# Editing a nanobody against a glutaredoxin domain-containing protein

The target is a glutaredoxin domain-containing protein from saccharomyceta.

Target sequence: MSDYNTKAKEIINSHQFVQFSANWCPDCVYANSVWSKFGVSDKVHVFDIGNLSKDEQAQWRDAFESVSKIRNLPTIFVNGKAWGTESELHKYESKGTLKDELSKIGLIN

Starting nanobody, numbered sequentially along the chain: QVQLQESGGGLVQAGGSLRLSCAASGRISSIKYLAWFRQTPGKEREFVAAIAWSTGQPLYADSVKGRLTISRGNAKNTVSLQMNVLKPDDTAVYYCAAKLENWADDDFYWGQGTQVTVSS

Computed backbone of the complex, before any changes:
């Protein structure tokens, strides 16, 4: 049995802002476009599994789901805790509150 | 069900251009994305570009930014992929894909694909 759950916890806690991501997932690409729009791509540690084998991707997705209770890609973690997915970003963008919400978590000034 | 029909593939010299088109039909009312993927033999399908259907926002893989442009076509429920400054590495079968709202992240309807071949 691989220790993917332990490694997922380490990744989630490795940086202030972590994104569990896959480069084939349009919602992940959308999230990346949000970080770029606010000039904060360098502050978000993107852990991208999209180039791994299908078997490895499944193991990582199961591990992150076990730890976070969220299967959706992307899952965004702030200070070691799940903060949201692309749904939260879409919601804040449509409400015009995205800048304020990113400021609250310390991603922007 | 959603049906996807690609067109516009072919043979082109390096540095050249092609325009791919994809027409979507069927139960299209809940499309979240219309997208392009590409695949070379022995590899998994690679994301190229998508349009978020409700907003029209284009999304691009890093590998194609600045060279490829995805846009809604003039015809109803179509998307186009304008491919400029083509490189031999762009040789692949290009698949149109549709993702519906509330689908799992890896669920897509797929077209049959169109071959793009870029000669050096």
């Amino acid at each position: 049995m691989s220790d993917y759950n332990t490694k997922a916890k380490e990744i989630i806690n490795s940086h202030q802002f972590v994104q569990f991501s896959a480069n084939w997932c349009p919602d992940c690409v959308y999230a990346n476009s949000v970080w770029s729009k606010f000039g904060v791509s360098d502050k978000v540690h993107v852990f991208d599994i999209g180039n791994l084998s299908k078997d490895e991707q499944a193991q990582w997705r199961d591990a992150f789901e076990s730890v976070s209770k969220i299967r959706n890609l992307p899952t965004i973690f702030v200070n070691g805790k799940a903060w949201g997915t692309e749904s939260e970003l879409h919601k804040y963008e449509s409400k015009g509150t995205l800048k304020d919400e990113l400021s609250k978590i310390g991603l922007i000034n | 069900q959603v049906q996807l029909q690609e067109s516009g593939g072919g043979l082109v010299q390096a540095g050249g251009s092609l325009r791919l088109s994809c027409a979507a039909s069927g139960r299209i009312s809940s499309i979240k994305y219309l997208a392009w993927f590409r695949q070379t033999p022995g590899k998994e399908r690679e994301f190229v570009a998508a349009i978020a259907w409700s907003t029209g926002q284009p999304l691009y893989a890093d590998s194609v930014k600045g060279r490829l442009t995805i846009s809604r076509g003039n015809a109803k429920n179509t998307v186009s992929l304008q491919m400029n400054v083509l490189k031999p590495d762009d040789t692949a079968v290009y698949y149109c894909a549709a993702k519906l709202e509330n689908w799992a992240d890896d669920d897509f309807y797929w077209g049959q694909g169109t071959q793009v071949t870029v000669s050096s």

All structures and outcomes here are computed rather than measured, with each effect judged at a predicted binding interface.

## 1. Q57K

Q57K, in the binder's CDR2, is predicted to disfavor binding to the target. In the starting design, which is the first parent, the glutamine rests against target Y30 and hydrogen bonds to target S33. Lysine gives up both for a salt bridge with target E93. Exposed charge pairs often earn little in water, which may be why the trade does not pay. The parent stays.

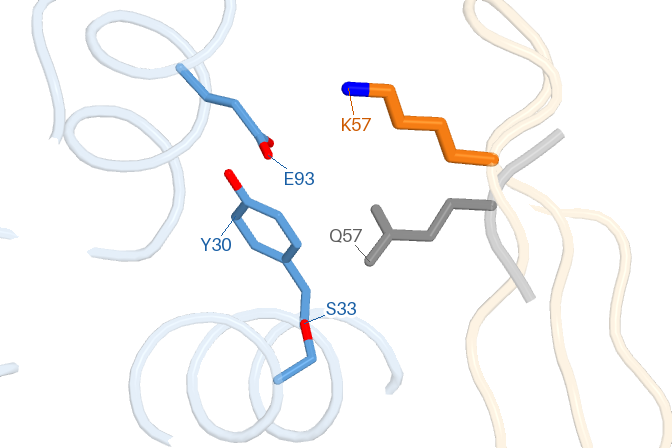
Q57K beside target Y30, S33 and E93, with the old side chain in gray, the new one in orange and target residues in blue. Dashes in these pictures mark polar contacts in a single prediction; only those that persist from model to model count as bonds in the text.

## 2. Y33F

Y33F, in CDR1, appears to impair predicted binding severely, and is dropped. Both rings lie against target P26 and D27, but phenylalanine lacks the hydroxyl that hydrogen bonds to D27. A new contact between binder F47 and target P26 does not compensate. With so little else changed, the missing hydrogen bond is the likely cause.

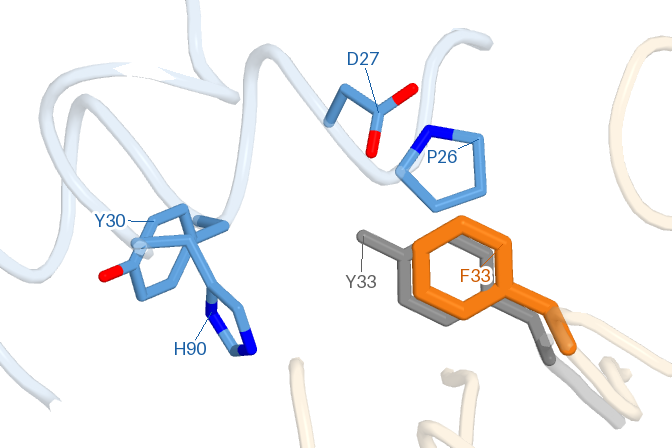
Y33F with target P26, D27, Y30 and H90.

## 3. A50L and D105Y

A50L with D105Y gives a probable large impairment in computed binding. In the parent, binder A50 only grazes target P26. Binder D105 contacts target W24, C25 and L73, forms a salt bridge with R61 and hydrogen bonds to the L73 backbone, though it sits near the like-charged D27.

The variant cannot be placed reliably on the target, so there are no new contacts to read. Both edits add bulk, and either could be responsible. Neither is kept.

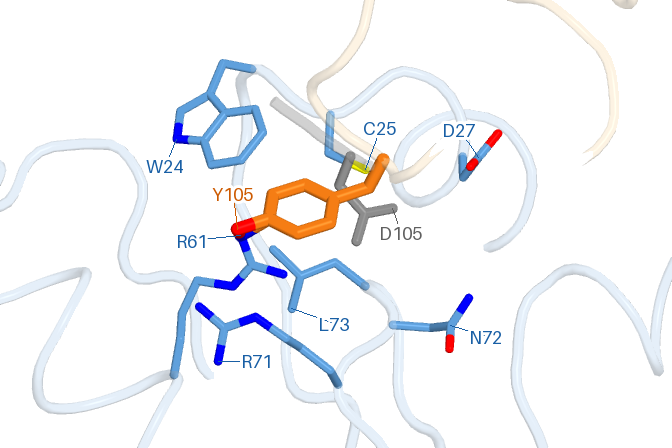
D105Y with target residues including W24, D27, R61 and L73.

## 4. K32R and D106A

Together, K32R and D106A strongly disfavor binding in the prediction. Arginine at binder position 32 keeps the lysine's salt bridges to target D27 and E86. In CDR3, D106 had leaned on target W24, whereas alanine only brushes W24 and R61. Binder A50 gains contact with target P26.

The thinner contact with W24 is a plausible cause, but a cost from the larger arginine cannot be excluded. The parent is unchanged.

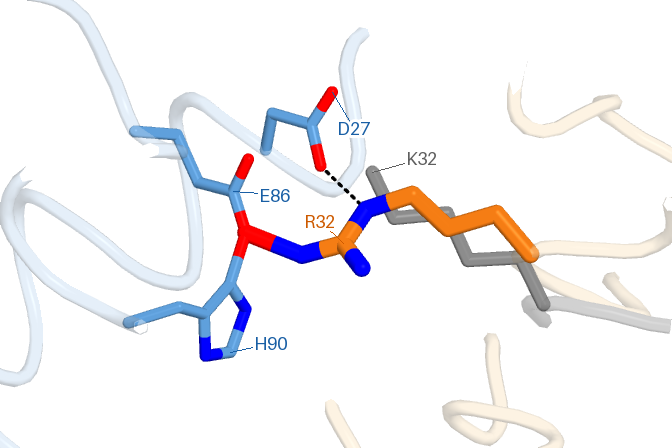
K32R with target D27, E86 and H90.

## 5. D106Y

D106Y appears to impair modelled binding. The tyrosine extends beyond target W24 to C25, P26 and D27, and hydrogen bonds to D27. Its neighbor, binder D105, loses contact with target W24 and C25 and leaves D27, gaining a backbone hydrogen bond to R61 and a salt bridge with R71. Binder A50 also meets target P26.

Much of this looks helpful, so the contacts do not readily explain the result. The big ring may disturb how CDR3 sits. The edit is discarded.

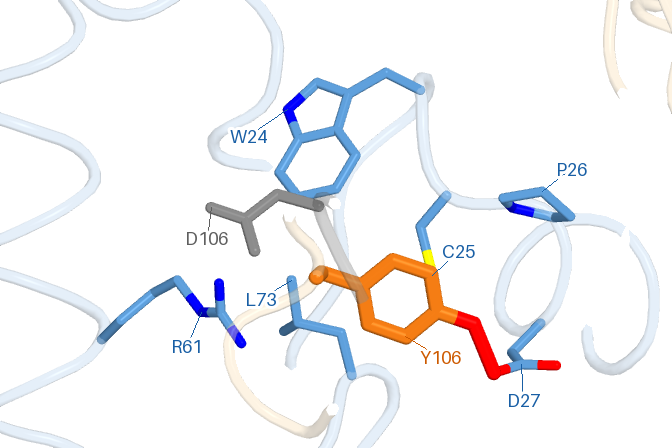
D106Y with target residues including W24, C25, P26 and D27.

## 6. A52R

The prediction for A52R, in CDR2, is a probable improvement in binding. Alanine has no lasting contact with the target, while arginine reaches far enough to form a salt bridge with target E86 and lie against H90. Elsewhere, binder F47 picks up target P26 and binder L59 loses target V29.

The gain likely comes from putting a long, positive side chain at an unused position within reach of an acidic one. This variant becomes the parent.

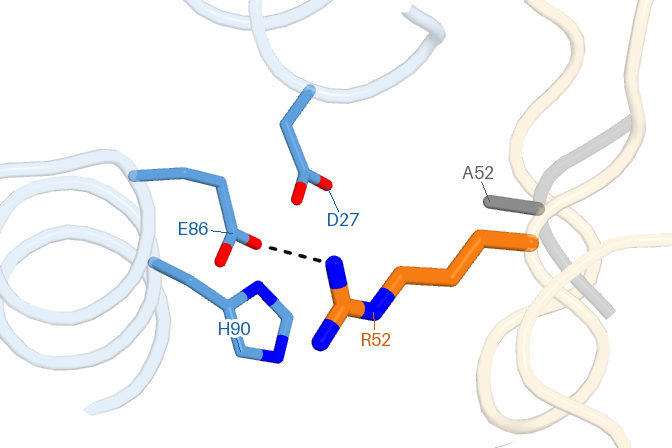
A52R with target D27, E86 and H90.

## 7. W103A and D105P

W103A and D105P, both in CDR3, together favor predicted binding. Binder position 103 has no consistent target contact before or after. At 105, proline gives up the salt bridge to target R61 and the hydrogen bond to L73, and nestles against target W24, R61, N72 and L73.

Proline removes a negative charge near target D27 and may also stiffen the loop. That is an appealing explanation, but losing the tryptophan could help indirectly. Both edits join A52R in the new parent.

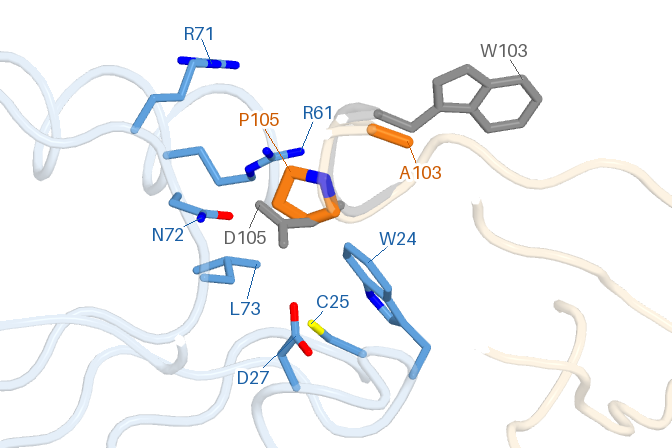
D105P and W103A with target residues including W24, D27, R61, N72 and L73.

## 8. K32Y and R52E

K32Y with R52E appears to impair computed binding sharply. Binder K32 loses its salt bridges to target D27 and E86, and the tyrosine hydrogen bonds to target H90 instead. Binder R52 had paired with E86 and both touched and hydrogen bonded to H90, which glutamate merely skims.

Binder K99 picks up target D27, but removing two positive charges and adding a negative one probably suits this acidic patch poorly. Neither edit is carried forward.

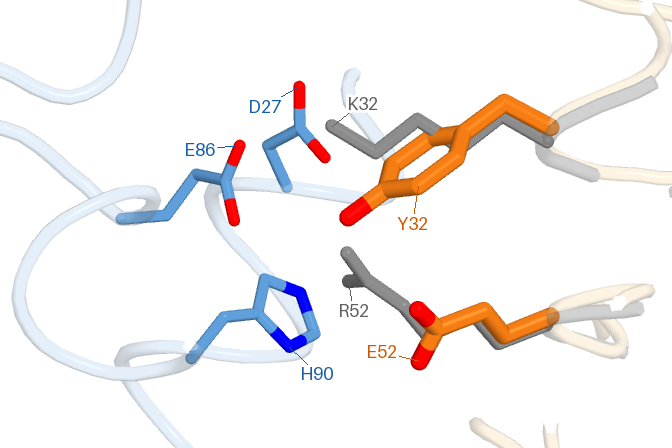
K32Y and R52E with target D27, E86 and H90.

## 9. Y33V and P105S

For Y33V with P105S, the modelled effect on binding is a probable impairment. Valine keeps target P26 but loses both the contact and the hydrogen bond with D27. Serine still touches target W24 and trades proline's other packing for hydrogen bonds to N72 and the L73 backbone.

Binder R52, Q57 and K99 gain interactions with target Y30, S33 and D27, respectively. These additions seem not to repay the losses, although the two edits cannot be separated. The parent stays.

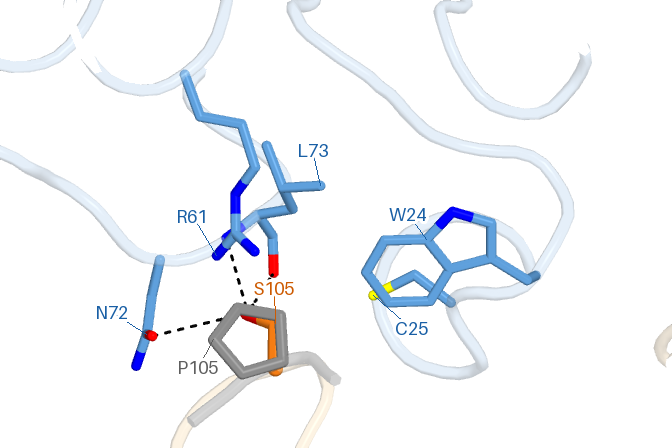
P105S with target W24, C25, R61, N72 and L73.

## 10. L59F

L59F, in CDR2, is expected to strongly disfavor binding. Leucine and phenylalanine both sit against target P26, V29 and Y30, so the contacts do not explain the drop. One possibility is that this hydrophobic patch accommodates a branched aliphatic side chain better than a larger, flat ring. Leucine is retained.

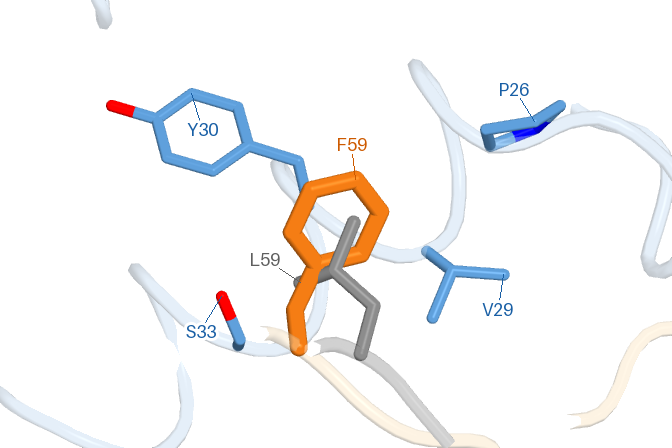
L59F with target P26, V29, Y30 and S33.

## 11. P105V and F108M

P105V with F108M appears to impair predicted binding greatly. Valine loses target W24 and L73 and keeps only glancing contact with R61 and N72. Methionine fails to hold the contact that binder F108 made with target P26.

The losses spread: binder Y33 no longer rests against target D27, nor binder D106 against target W24. This suggests a general loosening around CDR3, which either edit could cause. Both are dropped.

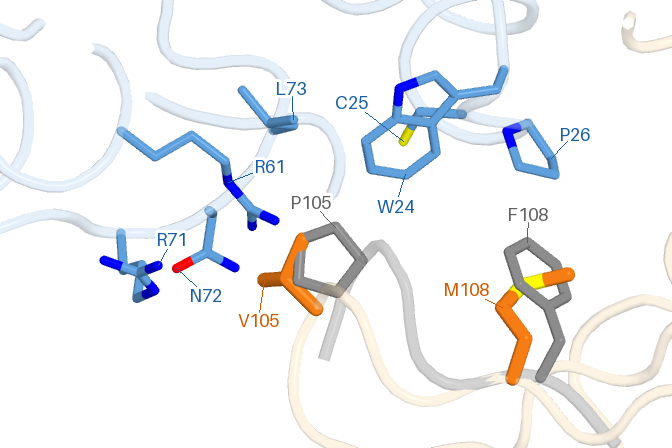
P105V and F108M with target residues including W24, P26, R61, N72 and L73.

## 12. P105G

P105G is computed as a probable large impairment in binding. Glycine keeps none of proline's contacts with target W24, R61, N72 and L73, and a new salt bridge from binder K99 to target D27 does not rescue it.

This single edit shows that position 105 matters in its own right. Glycine removes the side chain and frees the backbone, so lost packing and added flexibility may both contribute. Proline stays.

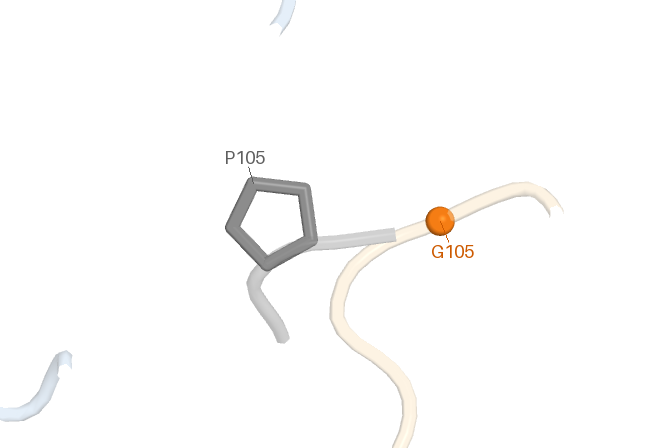
P105G with the old binder laid onto the new pose, where no target residue is close enough to be drawn.

## 13. L59Y and D106W

L59Y and D106W together heavily disfavor modelled binding. In the parent, binder L59 covers target P26, V29 and Y30, while binder D106 touches target W24 and forms a salt bridge with R61. The variant has no dependable bound arrangement.

Crowding would fit the setbacks from L59F and D106Y, which also put aromatic rings at these positions, but that remains an inference. The parent is kept.

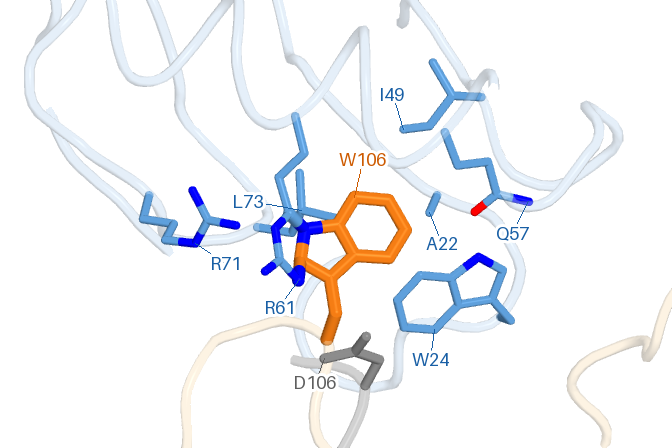
D106W with target residues including W24, R61, R71 and L73.

## 14. A50I and P105D

A50I with P105D appears to impair expected binding severely. Isoleucine enlarges a residue at the edge of target P26, and aspartate replaces the proline that lay against target W24, R61, N72 and L73. The resulting complex is too uncertain to interpret.

The starting design did form an interface with D105, and the A50L variant also lost a reliable placement. That casts suspicion on bulk at binder position 50, though neither variant isolates it. Both edits are discarded.

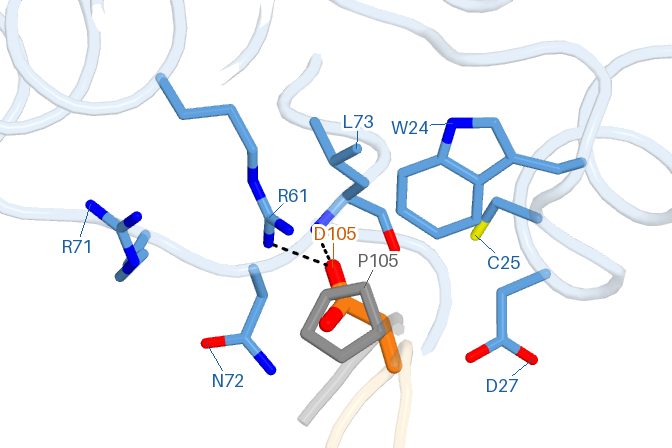
P105D with target residues including W24, D27, R61 and L73.

## 15. T55S and L59V

T55S with L59V, both in CDR2, comes out as a probable impairment in predicted binding. Serine loses the threonine's faint contact with target H90. Valine keeps target V29 and Y30 but no longer reaches P26, which binder A50 now touches.

Valine may simply be too short to span the patch, although T55S could share the cost. The parent is unchanged.

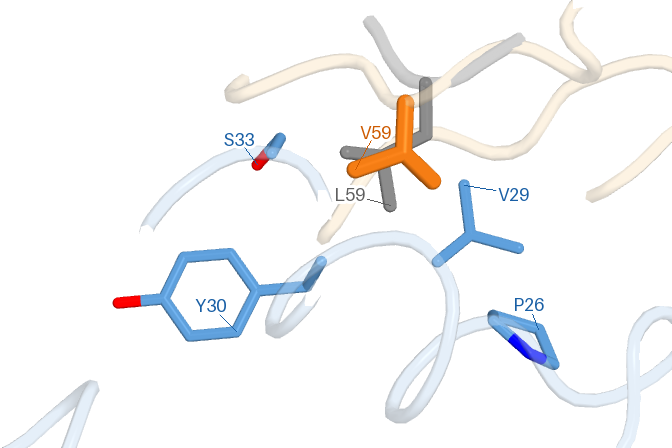
L59V with target P26, V29, Y30 and S33.

## 16. Y33L

Y33L is predicted to strongly disfavor binding, and is not kept. Leucine preserves contact with target P26 but neither lies against nor hydrogen bonds to D27, which pairs with binder K99 instead.

Phenylalanine, valine and leucine all lose that hydrogen bond, and all appear in poorer variants, supporting a role for the tyrosine hydroxyl. Why the valine variant, which also carried P105S, suffers less is unclear.

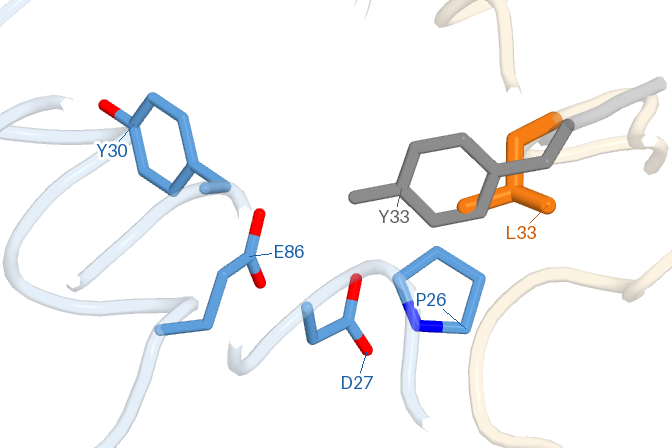
Y33L with target P26, D27, Y30 and E86.

## 17. T55N

T55N appears to have essentially no effect on computed binding. Threonine and asparagine each make only fleeting contact with target H90. Exchanging small polar side chains at the rim of the interface probably leaves little to gain or lose, and the parent keeps its threonine.

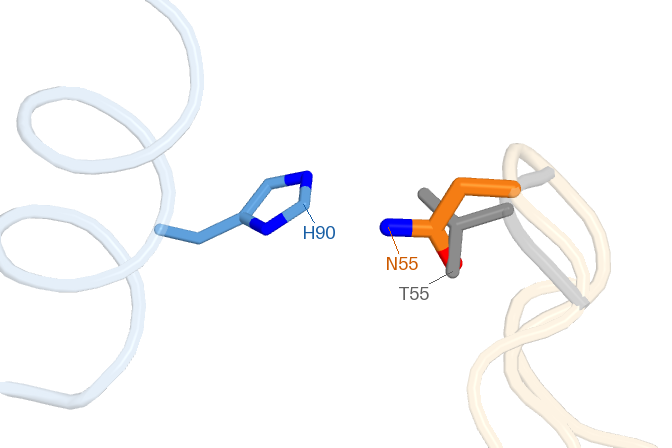
T55N with target H90.

## 18. Q57E

For Q57E, the prediction is a probable wash. Glutamate loses the glutamine's contact with target Y30 and sits near the like-charged target E93, with no evident penalty. Lysine formed a salt bridge with E93 and fared worse, albeit in an earlier parent, so simple charge pairing does not explain this position. Glutamine stays.

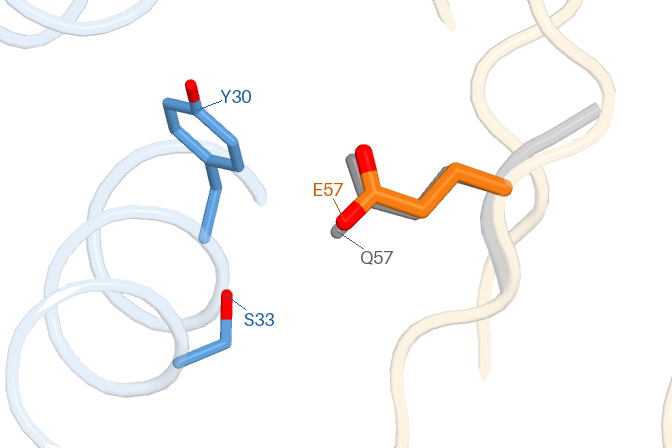
Q57E with target Y30 and S33.

## The best design

The best design is variant 7, carrying A52R, W103A and D105P. It is predicted to bind far better than the starting nanobody, and its interface is modelled with confidence.

Final sequence: QVQLQESGGGLVQAGGSLRLSCAASGRISSIKYLAWFRQTPGKEREFVAAIRWSTGQPLYADSVKGRLTISRGNAKNTVSLQMNVLKPDDTAVYYCAAKLENAAPDDFYWGQGTQVTVSS

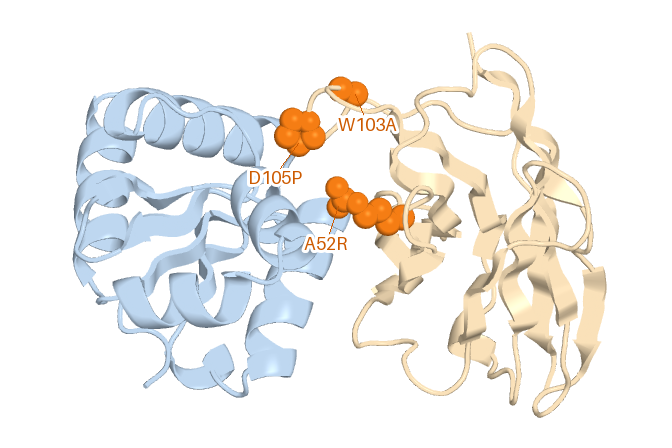
The final complex, with the target in pale blue, the binder in pale orange and the side chains that differ from the start as orange spheres.

## What this target wants from a binder

The predictions favor positive charge facing target D27 and E86. Binder K32 bridges both, while R52 pairs with E86 and engages target H90. A52R is the only improvement traced to a single edit. Beside these, binder position 33 does best as tyrosine, with a ring against target P26 and D27 and a hydroxyl for D27.

Around target W24, R61, N72 and L73, the favored CDR3 has proline at 105, which arrived together with alanine at 103, and aspartate at 106 to touch W24 and pair with R61. The hydrophobic patch of target P26, V29 and Y30 is best served by leucine at binder position 59. Binder F108 and the framework residues F37 and F47 add aromatic contacts around target W24 and P26, and binder E44 pairs with target K54, though none of these four is tested alone.

The predictions argue against removing the tyrosine hydroxyl at binder position 33, stripping positive charge from 32 and 52 together, putting glycine at 105, or placing aromatic rings at 59 or 106. Larger residues at 50 and valine at 59 or 105 are also suspect, on the evidence of paired edits only. Positions 55 and 57 allow some polar substitutions without gain, but lysine at 57 is disfavored despite its new salt bridge.